User: The target is an NIPSNAP domain-containing protein from Actinomycetes.

Target sequence: MITCVVEYVIDPSKIDAFERFGRRWIELVNRHGGTHHGYFLPAEGASDKALALFSFPSLAAYEEYRALFGVHPDFVEADRIRDESGCVLRYERTFMRPLLPEPPDEG

Starting minibinder: QSRREFEEAVRAEEERSPQFRGVVAFTEARFARNMAQEREEFLRSGDGAGLAALEATYERRYERRMREMFRRWLAVRAKLEAEEAAQ

The predicted pose of the binder on its target:
């Protein structure tokens, strides 16, 4: 299993568009071989930082999902929200191996 | 496939598929935006050779991008059609 961590810098005045973008993208990942763990939006502190996490069984599964970008109509529509609103100023993707917490020793 | 044959195939697919018309428009808009960003970066850095190369290769880059988009679109369409047929 591999987890993609996306760090966004957003335009805070466009948060409603970013939320629409994120909701569409959650569905796209879940329908196309992945598991989306959610978008995490500004609450306290920095107003322009957001995070999204999602996982695929392998990089090969991720590449199959990636092949839909820009050509699958649902992916195009989601990208239009981002492109036309300007809600995402930049982003970085990092692929990580998940390490889940063990249950506490509280028997 | 020749340029003429490619352009005719794209037009035919645009006539058949409103969704594909949307993909074409999106691809063209993103290509234009990406090229404008590259041009601005070369201007900002004072890279006159890079700017000249971008302008000289613009049409070839556009054609390559459109051909890649169309190939990938046909694969997506074929997959969706196969899934519907297998229901």
């Amino acid at each position: 299993m591999i987890t993609c961590v996306v760090e966004y810098v957003i335009d805070p005045s466009k948060i409603d568009a970013f939320e629409r973008f994120g909701r569409r993208w959650i569905e796209l990942v879940n329908r196309h071989g992945g598991t989306h763990h959610g978008y995490f939006l500004p609450a306290e502190g920095a107003s322009d930082k957001a995070l999204a996490l999602f996982s695929f069984p392998s990089l090969a599964a991720y590449e199959e999902y990636r092949a839909l970008f820009g050509v699958h109509p649902d992916f195009v529509e989601a990208d239009r929200i981002r492109d036309e609103s300007g809600c995402v100023l930049r982003y970085e993707r990092t692929f990580m191996r998940p390490l889940l917490p063990e249950p506490p020793d509280e028997g | 496939q020749s340029r003429r044959e490619f352009e005719e195939a794209v037009r035919a697919e645009e006539e058949r598929s409103p969704q594909f018309r949307g993909v074409v428009a999106f691809t063209e808009a993103r290509f234009a935006r990406n090229m404008a960003q590259e041009r601005e970066e070369f201007l900002r850095s004072g890279d006159g050779a890079g700017l000249a190369a971008l302008e000289a290769t613009y049409e070839r880059r556009y054609e390559r991008r459109m051909r890649e988009m169309f190939r990938r679109w046909l694969a997506v369409r074929a997959k969706l059609e196969a899934e519907e047929a297998a229901q």

Model: The structures and binding effects that follow may be plausible, but all are predicted rather than measured.

User: What does the binder mutation Q19L do?

Model: Q19L is predicted to be harmless, with no clear benefit. Glutamine at this spot on the binder's second helix rests against target P73, and leucine does the same. Either side chain seems able to cover the proline ring. The starting design remains the template, the best design so far and the basis for the next variant.

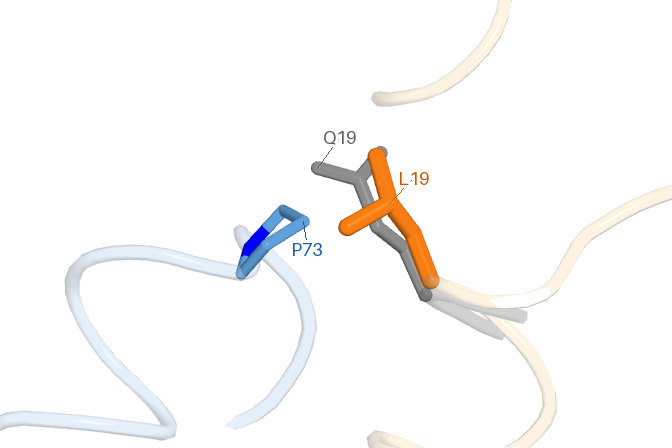
Q19L beside target P73, with the old side chain in gray, the new one in orange and the target in blue. In every panel, a dashed line is a polar contact in that particular model; the text counts only contacts that most of the models share.

User: What about A25P, R30K and R72P together?

Model: The modelled interaction gets much weaker, and the binder cannot be placed reliably. In the template, binder A25 has no lasting contact, R30 forms salt bridges with target D79 and D83, and R72, on the third helix, hydrogen bonds to the backbone of target A67 and F69. Prolines could distort both helices, though the mutations' separate effects are unknown.

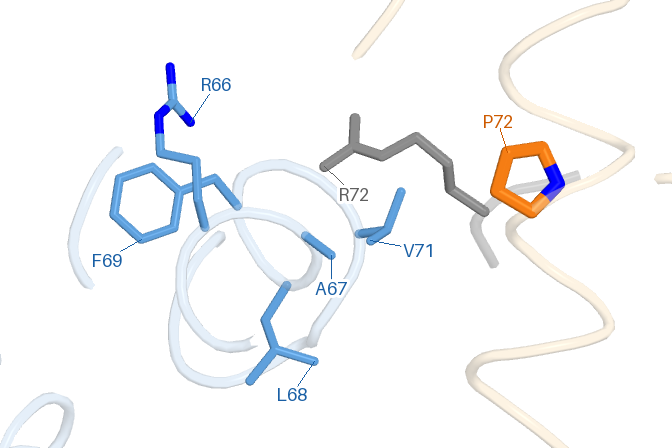
R72P, overlaid on the template's pose, near target A67, F69 and V71.

User: How does G22H fare?

Model: G22H underperforms in silico. The glycine, in the binder's second helix, makes a backbone hydrogen bond to target R80. Histidine loses that bond and only grazes target V76 and R80, perhaps because its rigid ring fits poorly so close to the target's helix.

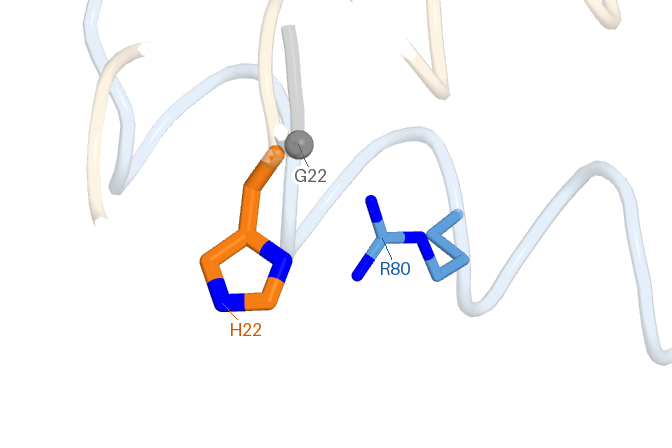
G22H next to target R80.

User: And a smaller side chain there, G22S?

Model: G22S leaves the modelled interaction about the same. Serine keeps the backbone bond to target R80, and its hydroxyl adds hydrogen bonds to target E77 and R80. These may merely replace bonds to water, which would explain the lack of gain. The template keeps glycine.

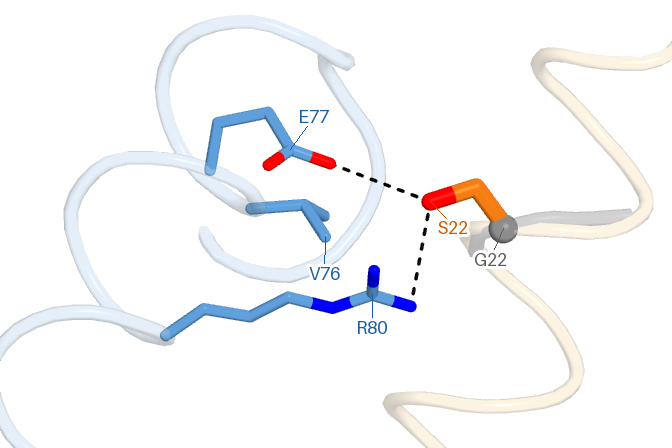
G22S among target V76, E77 and R80.

User: What happens with G22Q?

Model: G22Q is predicted to be harmless, and is not carried forward. The backbone bond to target R80 disappears, and glutamine just brushes target V76. That bond therefore looks dispensable, and histidine's penalty may owe more to its shape, since flexible glutamine can bend aside.

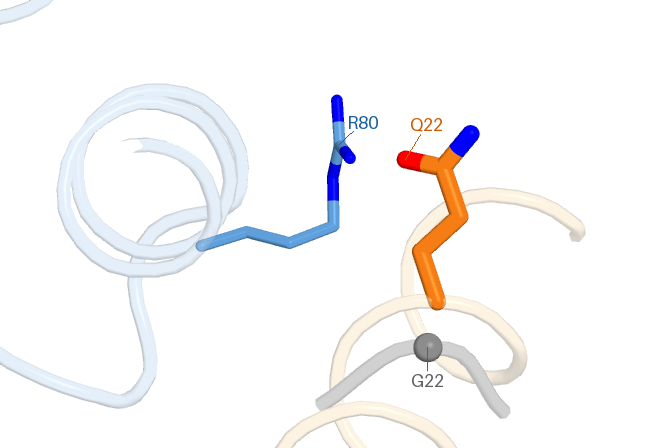
G22Q alongside target R80.

User: Suppose Q19R, G22A and R33D are combined.

Model: The combination is predicted to be harmful. Binder R19 still lies against target P73, while A22 gives up the bond to target R80 and skims target V76. On the second helix, R33D removes packing and a salt bridge with target D83. Putting an acid near an acidic patch is a plausible cause, but this variant does not isolate it.

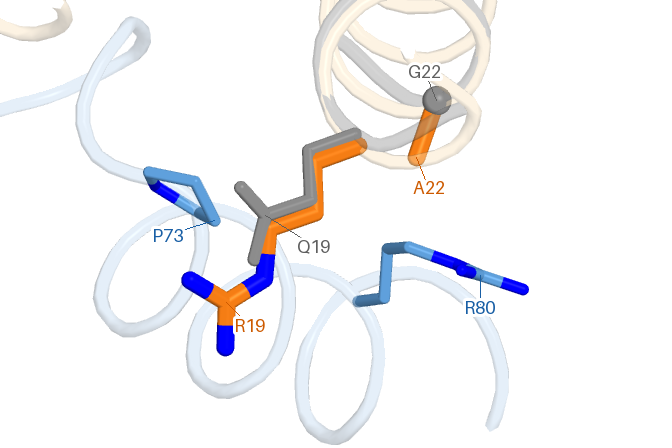
Q19R and G22A with target P73 and R80.

User: What is the effect of V23Q?

Model: V23Q makes the modelled interaction far weaker. The valine, on the binder's second helix, sits against target V71, and with glutamine no dependable binding arrangement emerges. This contact probably needs a compact nonpolar side chain, since an amide is costly to bury without hydrogen-bond partners.

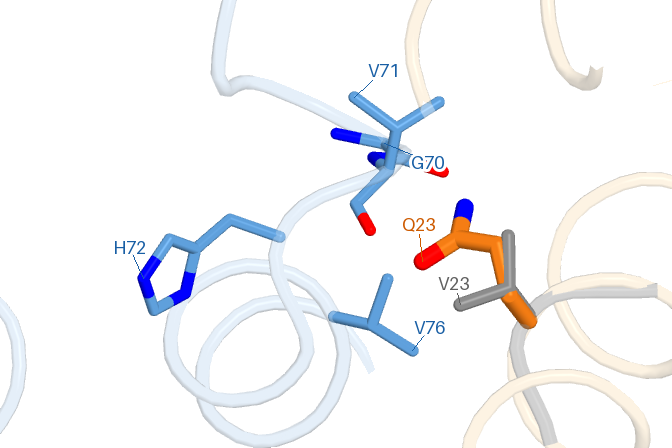
V23Q, superimposed on the template's pose, near target G70, V71, H72 and V76.

User: How about F26N, R30D and R72Y?

Model: This variant underperforms badly in silico, leaving the binder's position uncertain. Binder F26, on the second helix, normally lies across target V76 and D79, and asparagine offers much less nonpolar surface. R30D brings negative charge toward target D79 and D83, while R72Y removes the group that bonds to the target's backbone. Any of these could contribute.

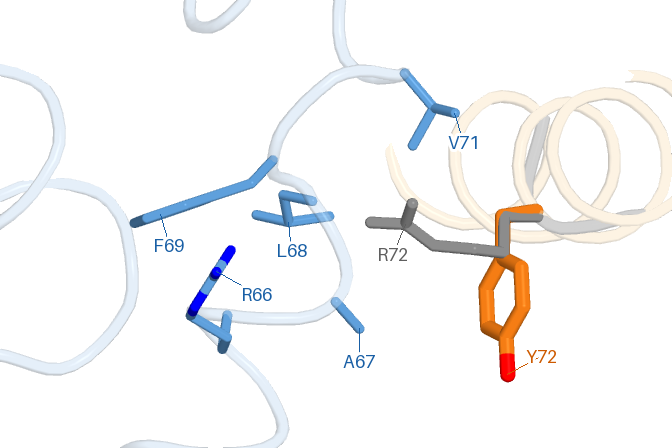
R72Y, placed on the template's pose, beside target A67, F69 and V71.

User: And V23W with M69Y and R72M?

Model: Together they are predicted to be very harmful, and yield no trustworthy complex. Binder V23 and R72 both press on target V71 in the template, and M69, on the third helix, lightly touches it. Large aromatic rings may crowd that valine, and methionine cannot donate arginine's hydrogen bonds.

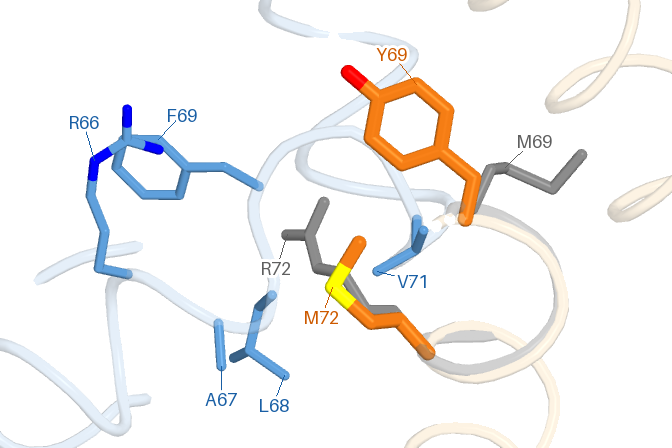
R72M and M69Y, overlaid on the template's pose, with target A67, F69 and V71.

User: Does F26W alone change anything?

Model: With F26W the modelled interaction becomes much weaker. Phenylalanine fits against target V76 and D79, whereas the tryptophan variant has no convincing placement. Being aromatic is apparently not enough, and the larger indole may exceed the room along the target's helix.

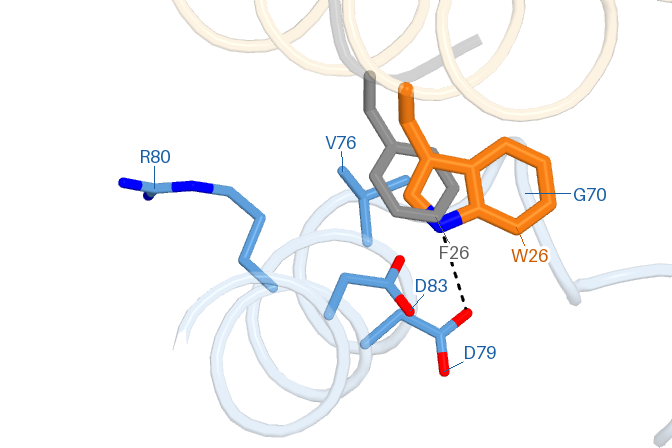
F26W with target V76, D79, R80 and D83.

User: What do F26M, R30S and L80A do?

Model: They underperform by a wide margin in silico, and the binding geometry is unresolved. Methionine replaces the flat ring against target V76 and D79, serine cannot form salt bridges with target D79 and D83, and alanine shortens a third-helix leucine that only just reaches target H72. The blame cannot be divided among them.

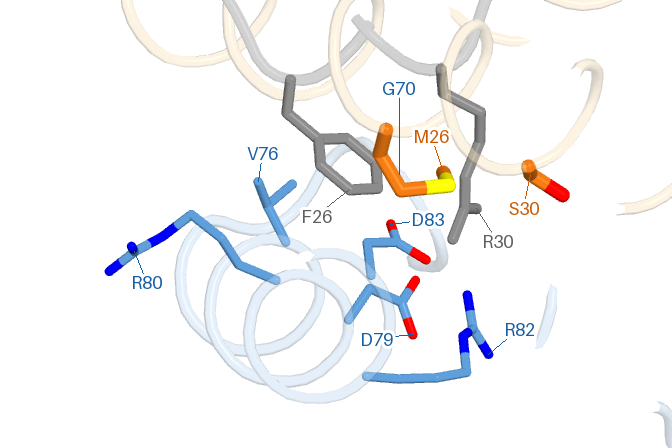
F26M and R30S near target V76, D79, R82 and D83.

User: What of F26D, R30Y and R72V?

Model: This set is predicted to be severely harmful, with no reliable fit to inspect. F26D puts an acid where a nonpolar ring meets target V76 and D79, and R30Y removes a positive charge facing target D79 and D83. Valine at binder position 72 has no side-chain donor for the target's backbone. Packing and polar contacts probably both suffer.

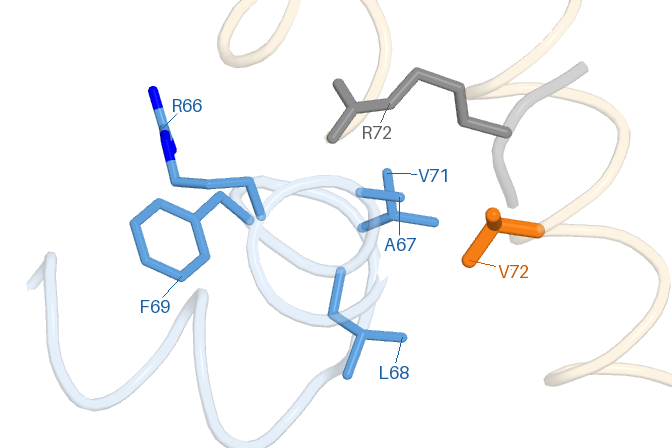
R72V near target A67, F69 and V71.

User: What about Q19L, Y62G and R72K?

Model: This variant outperforms the template in silico and replaces it, so all three mutations carry forward. Binder L19 still covers target P73, and position 62, on the third helix, has no stable target contact before or after. K72 keeps the backbone bond to target F69 and the contact with V71, but now leans on target A67 instead of bonding to it. Binder M69 and W73 also settle against target V71. Closer packing around that valine may explain the gain, though this comparison cannot credit any one mutation.

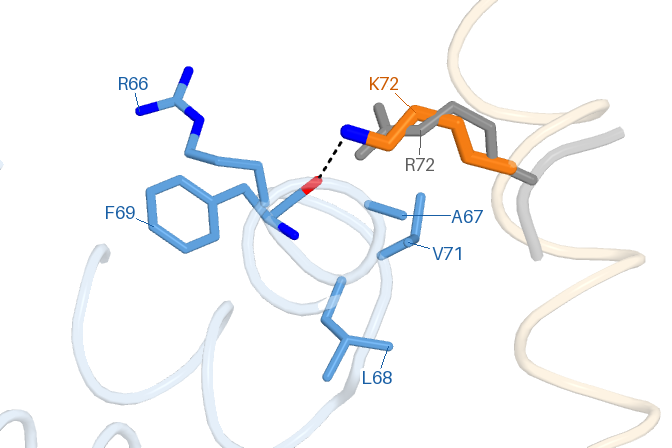
R72K beside target A67, F69 and V71.

User: How does K72D do on this template?

Model: The modelled interaction gets far weaker with K72D, and the binder has no well-defined position. Aspartate is short and negative, so it probably can neither match lysine's reach along target A67 and V71 nor satisfy the backbone carbonyl of target F69.

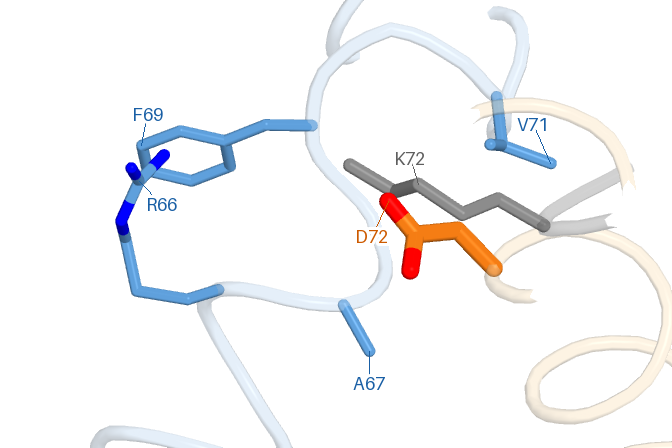
K72D with target R66, A67, F69 and V71.

User: And K72R, V76Y and L80V together?

Model: They are predicted to be strongly harmful. Binder R72 bonds to the backbone of target R66 and F69 but lacks lysine's packing. Farther along the third helix, Y76 retains target V71 and H72 but loses L68, and V80 no longer holds target H72 and P73. Binder M69 also comes away from target V71. The helix seems less well seated overall.

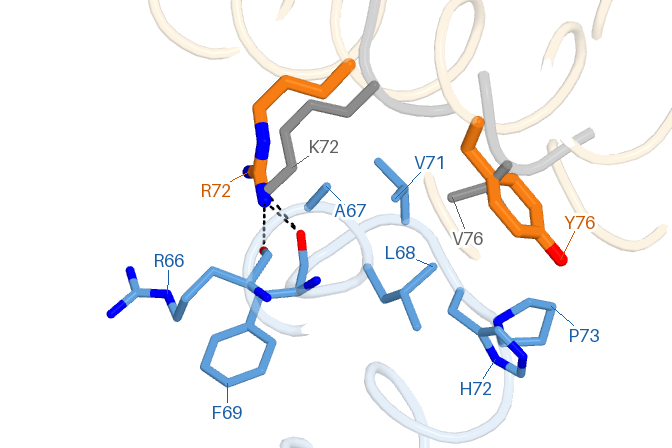
K72R and V76Y with target R66, L68, F69, V71 and H72.

User: What does K72R do by itself?

Model: K72R underperforms in silico, though less severely. Arginine bonds to the backbone of target A67 and F69 and still touches target V71, but binder W73 loses its contact with that valine. This single mutation supports lysine's part in the earlier gain. Its slimmer tip may let neighbors pack closer, outweighing arginine's added hydrogen bonding.

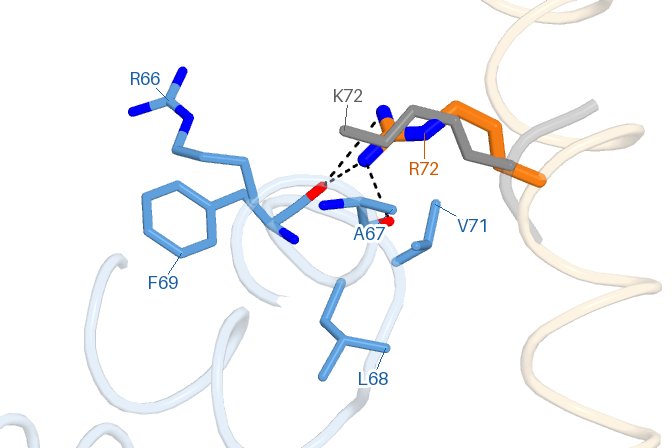
K72R next to target A67, F69 and V71.

User: What happens with A78P?

Model: A78P is predicted to be helpful, and joins the template. Neither alanine nor proline at this third-helix position makes a lasting target contact, yet binder K79 now lies against target L68 and binder E83 hydrogen bonds to target H72. Proline often bends a helix, and here it may tilt the end toward the target, although that mechanism is an inference.

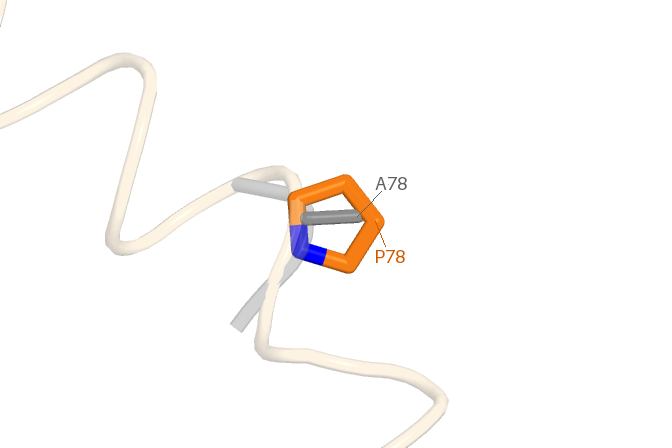
A78P on the binder, with no target residue near enough to be drawn.

User: How do R33V, K72G and E83F fare?

Model: The modelled interaction gets much weaker, and no credible pose remains. Valine cannot keep binder R33's salt bridge to target D83, glycine has no side chain to reach target F69 or V71, and phenylalanine cannot reproduce the hydrogen bond to target H72. Losses spread across the interface may add up, but their shares are unknown.

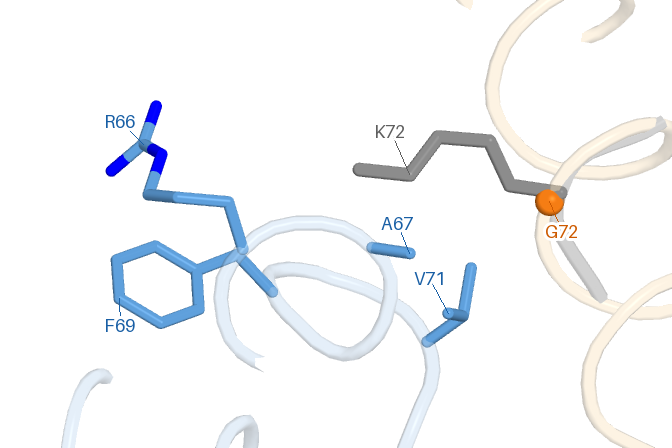
K72G, superimposed on the template's pose, near target A67, F69 and V71.

User: And E83T alone?

Model: E83T underperforms heavily in silico, so glutamate stays. Threonine loses the hydrogen bond to target H72, and binder K79 slips off target L68. Glutamate's reach may secure this end of the helix and so support the neighboring contact.

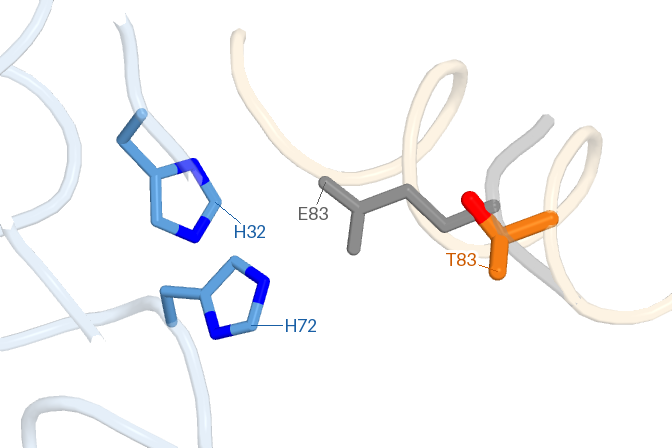
E83T with target H32 and H72.

User: Which design comes out best overall?

Model: The template carrying Q19L, Y62G, R72K and A78P is best. It far outperforms the starting design in silico, and its interface is predicted with confidence.

Final sequence: QSRREFEEAVRAEEERSPLFRGVVAFTEARFARNMAQEREEFLRSGDGAGLAALEATYERRGERRMREMFRKWLAVRPKLEAEEAAQ

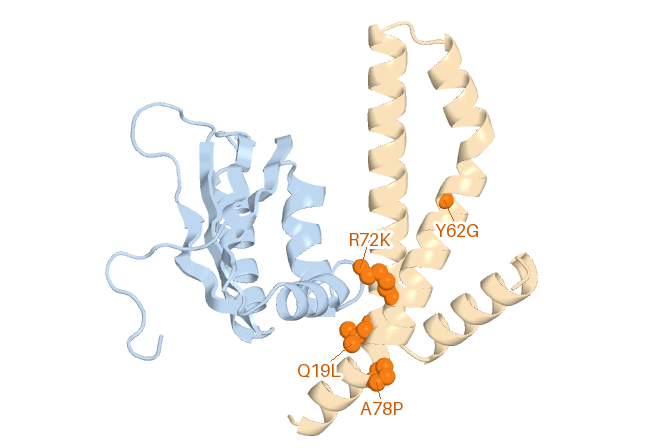
The whole final complex, with the target in pale blue, the binder in pale orange and side chains that differ from the start as orange spheres.

User: What does this target want from a binder?

Model: The predictions favor snug nonpolar packing around V71 in the target's loop, supplied by binder V23, M69, W73, V76 and the stem of K72. At binder position 72, lysine does better than arginine while still bonding to the backbone of target F69. Toward the end of that helix, binder V76 and K79 meet target L68, binder L80 covers target H72 and P73, and a long hydrogen-bonding side chain, E83, reaches target H72. Proline at binder position 78 appears to help indirectly.

Along the target's helix, the predictions favor phenylalanine at binder position 26, against target V76, D79 and R80. They are also consistent with keeping binder R30 and R33 positive opposite the acidic patch of target D79 and D83, although those arginines change only alongside other mutations. Binder position 19 accepts glutamine or leucine, and position 22 accepts glycine, serine or glutamine.

The binder substitutions that the predictions most clearly disfavor are histidine at 22, glutamine at 23, tryptophan at 26, aspartate at 72 and threonine at 83. Extra hydrogen bonds alone do not ensure stronger predicted binding, and preserving the close fit seems to matter more.